Designing a small binder for a CHAD domain protein

How can a small protein cover a patch of oily and aromatic side chains while also accommodating the charged groups around it? That is the problem posed by this largely helical site on a CHAD domain-containing protein from Azospirillum. All structures and binding effects described here come from computer prediction, not from experiments.

The target sequence is: MTPNLSRRIAELELDAAVLRHRFLHIPLAMQEDCGLWKSHKAIGREALSLFRAVRQETGADGECDAAECDWALGRIEAAYQLVHEAIHSLSALTLADPPTRH

The starting binder, 91 residues long, is: MPTNKELFLEIEEVFLKQLKKKPSRPRKADLEFIRVVLNSLGPAPKMNRPASPATEAKFNRIKEILKSGTMSSKEVDEVFDLLEELFDDLD

Predicted complex (target, then binder):
């Protein structure tokens, strides 16, 4: 796997952890003002781009060891799943009418 | 006319059926990742709006590919292209 792809995967993992931390620690009433969709979309597009790039490394023109590529795909999925779980949890709270609007 | 959310939920149903078939590890990884990316559309601003014909066609094409039970490398790439377009369509 190329050094560029390896760096991008590490950056995705960091960005996902940062976004997850924001959603878990920012009050629900402020989440709409924090550009939730814009941040989620940026991470989702990067995760998709990275997954696609790693799959091409295992294709006809790829030089990536199969086990290394499987590991990298797992890292991309896991990083993205962290963001999805945080946002899904906030969506459930929004549906339950949060008690903080008094 | 169906909303984007209704079309999204139809695809979720297809994923559940395909994953219950216990696909081989390479296909399972592709399906799980596509599902995670698709689920990221959930908070999209236009999710509850009626789907445009072009957007509906993209959702339907993804669903068609997933229903086949097998996905070639080209079909996986097509799904990724369609997902990228949906990020913009629903913004």

The binder meets the target mainly through helices 2 and 4. Its F33 and F80 cover the target's L48 and F51, while its D30, D77, D81 and D88 form salt bridges with target arginines and a lysine. Every substitution below is in the binder, and each variant is built on and compared with the best design so far.

1. What follows from changing A to Q at position 44 and F to E at position 87? Loop residue A44 touches the target's W37, and F87, in helix 4, lies against target W37 and K41. The variant outperforms the start in silico, and both substitutions are kept. Q44 finds no steady partner, but E87 forms a salt bridge with target R45, and the binder's P43, P45 and D91 reach target R101. An acid plausibly suits this basic region, though the pair's effects cannot be separated here.

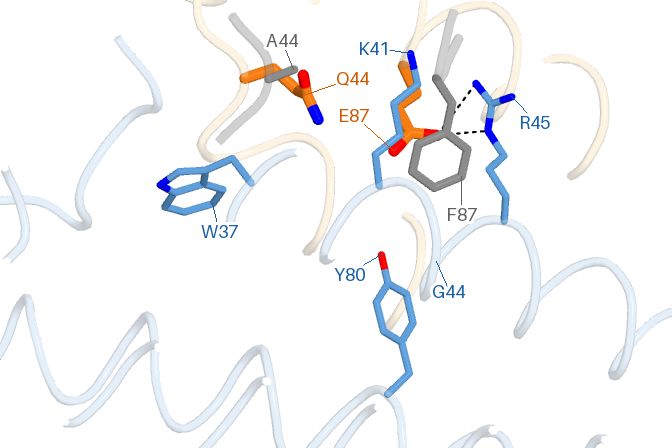
Binder positions 44 (A to Q) and 87 (F to E) near target W37, K41 and R45, with old side chains gray, new ones orange and target residues blue. Here and below, any dashes link polar atoms that lie close in one sampled model; the discussion ignores those that don't recur across predictions.

2. What about the reverse substitution alone, E to F at position 87? E87 pairs with the target's R45. Computed binding goes down sharply, so E87 stays. The ring only grazes target K41, G44, R45 and Y80, and the binder's contacts with R101 vanish. This single change suggests that complementary charge is worth more here than hydrophobic bulk.

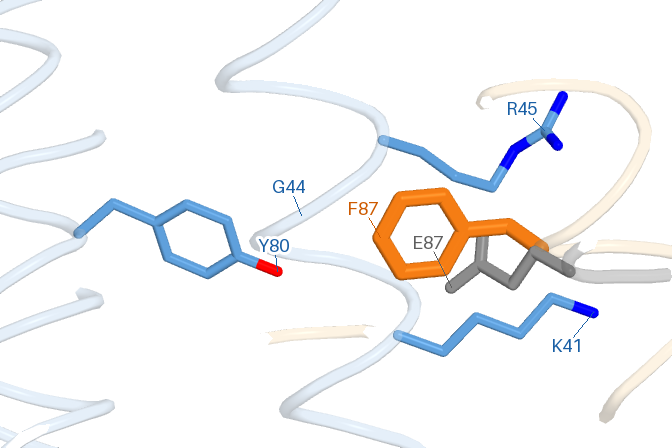
E to F at binder position 87, with target K41, G44, R45 and Y80.

3. How does the design respond to K to Y at position 5 and V to L at position 37? Neither K5, in helix 1, nor V37, in helix 2, has a steady target contact at this stage. Computed binding goes up, and both substitutions carry forward. Y5 rests on the target's P98, while L37 just brushes target L48 and Y80. Aromatic rings often stack well on proline, which may help, although either substitution could be responsible.

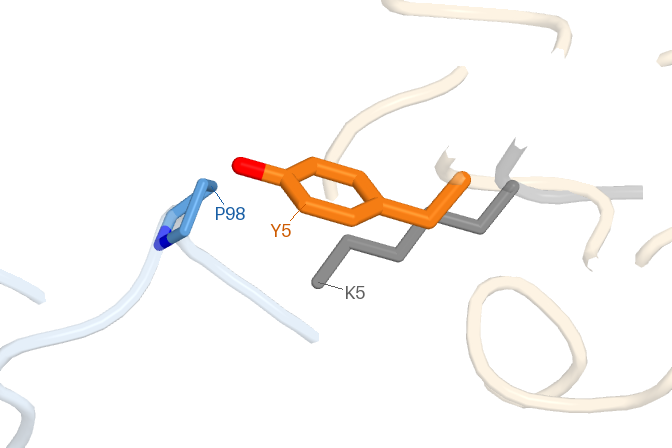
K to Y at binder position 5, with target P98.

4. What is the effect of S to F at position 40 with K to A at position 46? S40, in helix 2, sits against the target's Y80, and loop residue K46 has no steady partner. This variant underperforms badly in silico and is dropped. F40 touches target H40 and Y80, and A46 remains unengaged. The binder's nearby P43 and P45 lose target W37 and R101 respectively, so the large ring may be displacing the loop.

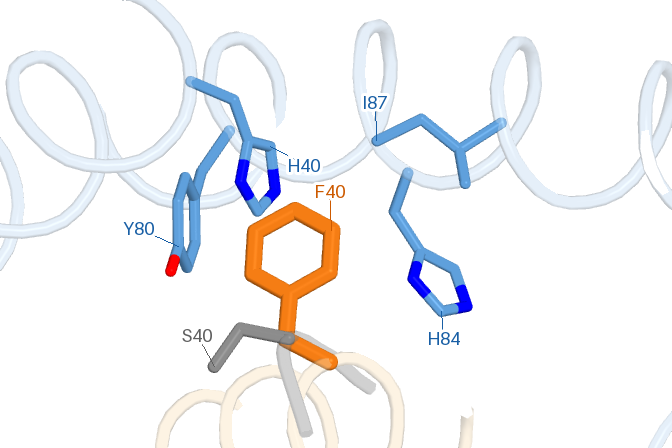
S to F at binder position 40, with target H40, Y80, H84 and I87.

5. What happens with E to P at position 84? E84, in helix 4, lies against the target's R45 and L48 and makes a salt bridge with R45. The variant outperforms the best design so far in silico and takes its place. P84 touches both residues, with a backbone hydrogen bond to R45 instead of the salt bridge. Elsewhere, binder R35 pairs with target E77, and binder D77 with target R52. Proline often disrupts helices, but here its compact ring may fit against L48 or adjust the helix favorably.

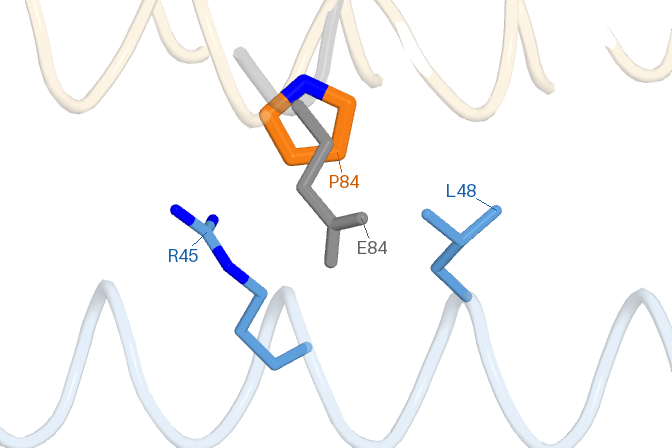
E to P at binder position 84, with target R45 and L48.

6. How do F to H at position 80 and D to E at position 88 fare? Both lie in helix 4, where F80 covers the target's L48, F51 and R52, and D88 pairs with target K41 and R45. Computed binding goes down steeply, and neither is kept. The binder cannot be placed reliably, so there are no new contacts to read. A smaller, more polar ring on an oily patch is a plausible cause, but it is not tested alone.

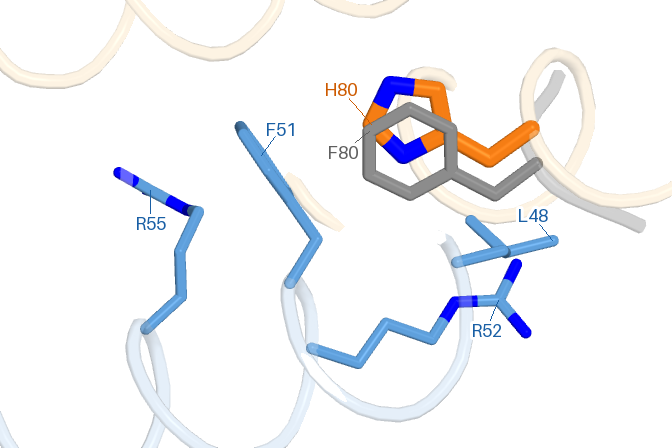
F to H at binder position 80, with target L48, F51, R52 and R55.

7. What if R to E at position 27 accompanies D to E at position 88? Loop residue R27 hydrogen-bonds to the target's T58 and pairs with its D70, while D88 engages target K41 and R45. In silico, the variant underperforms and is set aside. E88 preserves both salt bridges, but E27 has no steady contact. Putting a negative charge near D70 seems the likelier problem.

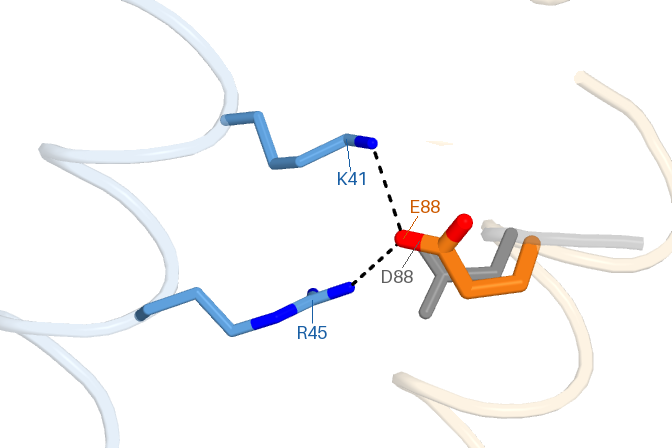
D to E at binder position 88, with target K41 and R45.

8. What comes of R to M at position 27 and F to Y at position 33? R27 holds the target's T58 and D70, and F33, in helix 2, nestles among target A47, L48, F51, I76 and E77. Computed binding goes down, so the old residues remain. M27 finds no partner, although binder R25 picks up D70. Y33 hydrogen-bonds to the backbone of L48 but loses A47 and I76. Both the missing charge and a hydroxyl in an oily pocket could contribute.

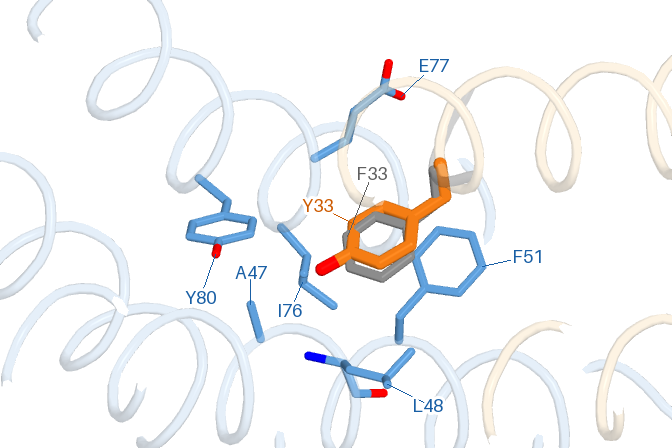
F to Y at binder position 33, with target A47, L48, F51, I76, E77 and Y80.

9. Where do Y to V at position 5 and D to E at position 30 lead? Y5 rests on the target's P98, and D30, in helix 2, forms a salt bridge with target R55. The variant underperforms by a wide margin in silico and is discarded. V5 loses P98. E30 keeps R55, but binder R27 and A29 lose their target contacts. Valine may be too short, and the longer acid may shift its neighbors.

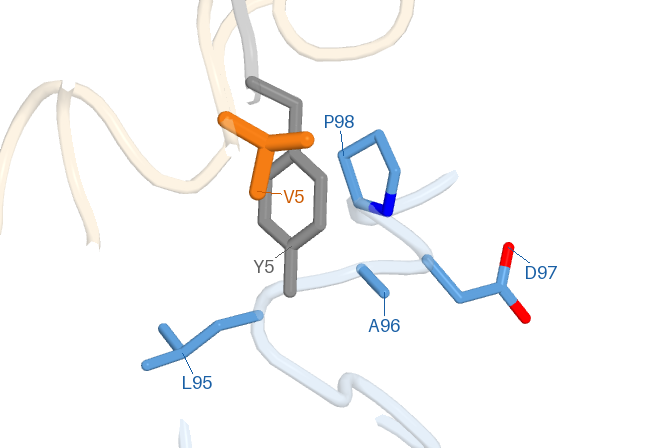
Y to V at binder position 5, with target L95, A96, D97 and P98.

10. What results from Y to R at position 5 with E to F at position 87? Y5 touches the target's P98, and E87 pairs with target R45. There is a large drop in computed binding, and neither substitution survives. R5 makes no steady contact, and F87 only skims target Y80. Since F87 is already costly alone in variant 2, this says little about position 5.

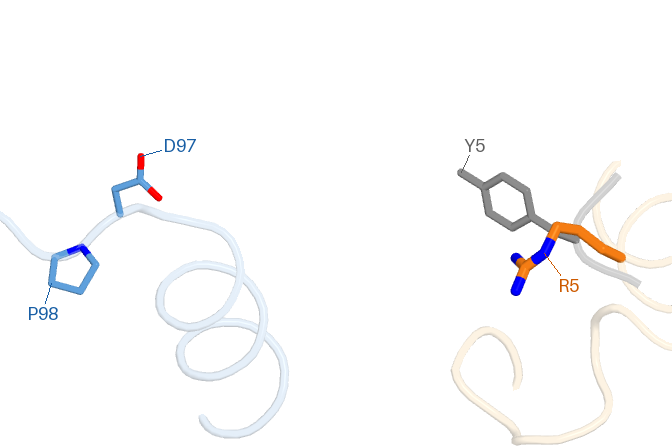
Y to R at binder position 5, with target D97 and P98.

11. How does the binder take Q to H at position 44 and P to A at position 84? Q44 by now hydrogen-bonds to the target's R101, and P84 lies against target R45 and L48. Computed binding goes down a long way, and the pair is rejected. H44 has no steady partner, and A84 hardly reaches L48. Losing either the polar link or proline's close fit could explain the decline.

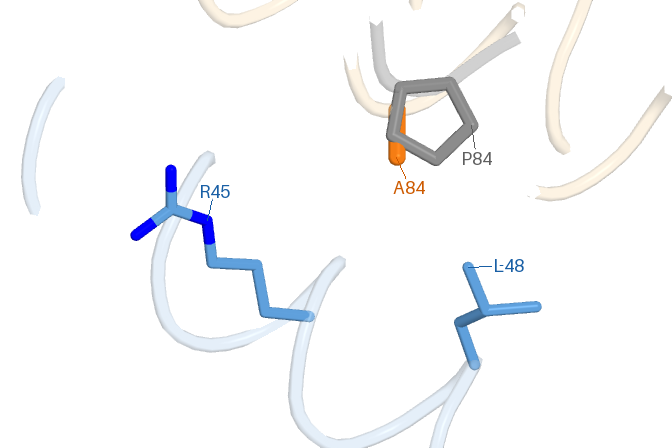
P to A at binder position 84, with target R45 and L48.

12. What do R to L at position 27 and F to K at position 80 do? R27 engages the target's T58 and D70, while F80 covers target L48, F51 and R52. The variant underperforms severely in silico and is not kept. No trustworthy bound arrangement emerges. Lysine would bring positive charge to an oily patch beside R52, and leucine cannot pair with D70. Both variants that replace F80 lack a reliable placement, which suggests that this ring is an anchor.

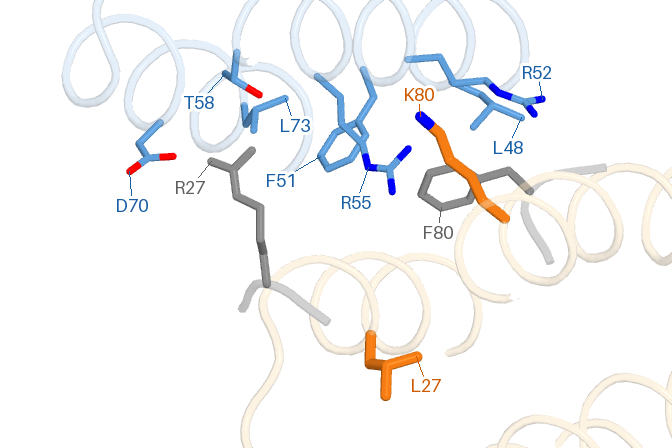
R to L at binder position 27 and F to K at position 80, overlaid on the earlier design's pose, with target L48, F51, R52, R55, T58, D70 and L73.

13. What happens with G to F at position 42? G42, at the end of helix 2, lightly touches the target's P98 and P99. Computed binding is essentially unchanged, and G42 is retained. F42 settles against P99, but binder R27 and A29 lose their target contacts. The gain at one edge may be offset at the other.

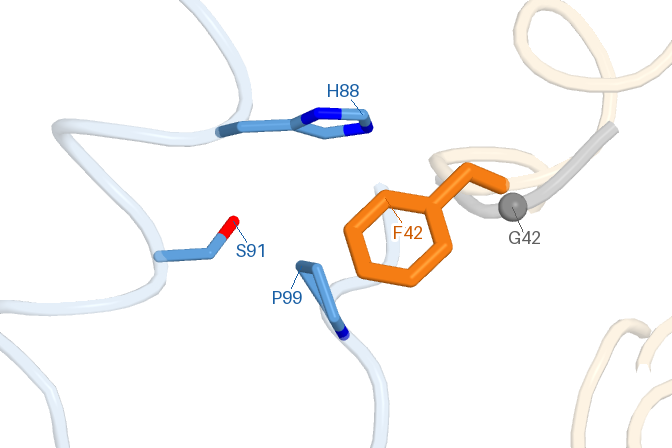
G to F at binder position 42, with target H88, S91 and P99.

14. What about D to N at position 30 together with S to T at position 40? D30 pairs with the target's R55, and S40 sits against target Y80. Computed binding goes down heavily, so both are left behind. N30 merely grazes target F51 and R55, while T40 touches target H40 and Y80. Removing the charge breaks the salt bridge, probably explaining part of the loss.

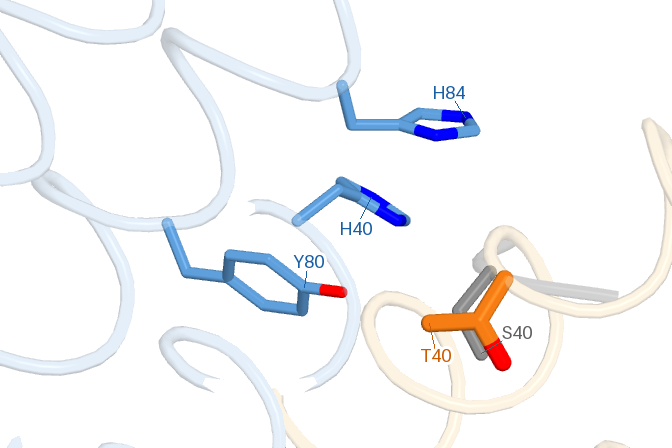
S to T at binder position 40, with target H40, Y80 and H84.

15. How do F to L at position 33 and S to N at position 40 work out? F33 fills the pocket formed by target A47, L48, F51, I76 and E77, and S40 meets target Y80. In silico, the variant greatly underperforms and is dropped. L33 retains only F51, while N40 hydrogen-bonds to target H40 and Y80. Those bonds apparently cannot make up for an underfilled pocket, and the larger residue at 40 may carry its own cost.

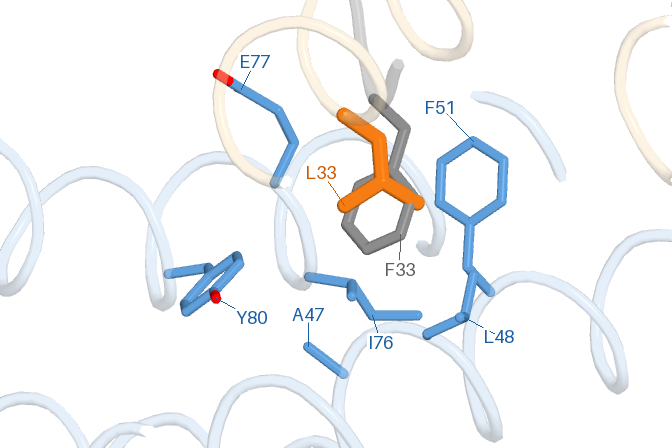
F to L at binder position 33, with target A47, L48, F51, I76, E77 and Y80.

16. What does S to T at position 40 do alone? S40 lies against the target's Y80. Computed binding goes down, and serine stays. T40 still touches Y80, but binder R27, F33 and R35 lose target T58, I76 and E77 respectively. The local contact does not explain this, though the extra methyl may nudge helix 2. The drop is smaller than in variant 14, suggesting that N30 adds a penalty there.

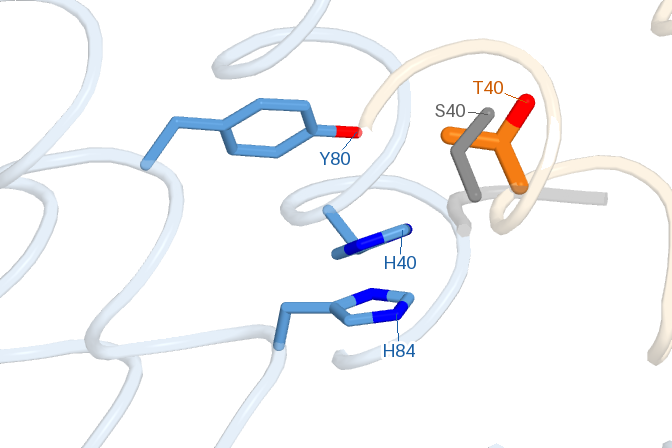
S to T at binder position 40, with target H40, Y80 and H84.

The best design overall is variant 5, which far outperforms the start in silico and has a confidently predicted interface. It carries K to Y at position 5, V to L at position 37, A to Q at position 44, E to P at position 84 and F to E at position 87.

Its sequence is: MPTNYELFLEIEEVFLKQLKKKPSRPRKADLEFIRVLLNSLGPQPKMNRPASPATEAKFNRIKEILKSGTMSSKEVDEVFDLLPELEDDLD

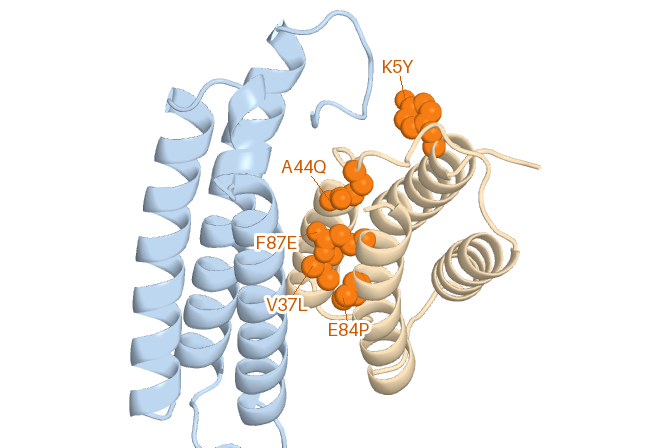
The final complex, with the target pale blue, the binder pale orange and side chains that differ from the start shown as orange spheres.

What does this target want from a binder? The predictions favor an oily center surrounded by matched charges. Phenylalanines at binder positions 33 and 80 cover the target's L48 and F51. Acids at 30, 77, 81, 87 and 88 meet the basic stretch of target K41, R45, R52 and R55, while R27 reaches target D70. At the edges, binder Y5 rests on target P98, and binder Q44 meets target R101.

Single substitutions give the firmest guidance, with the predictions favoring glutamate over phenylalanine at 87, proline over glutamate at 84 and serine over threonine at 40. Paired substitutions argue more tentatively against smaller or more polar residues at 33 and 80, bulk at 40, and losing the charge at 27 or 30. An added contact is not enough by itself, since computed binding can stay level or go down when the rest of the interface shifts.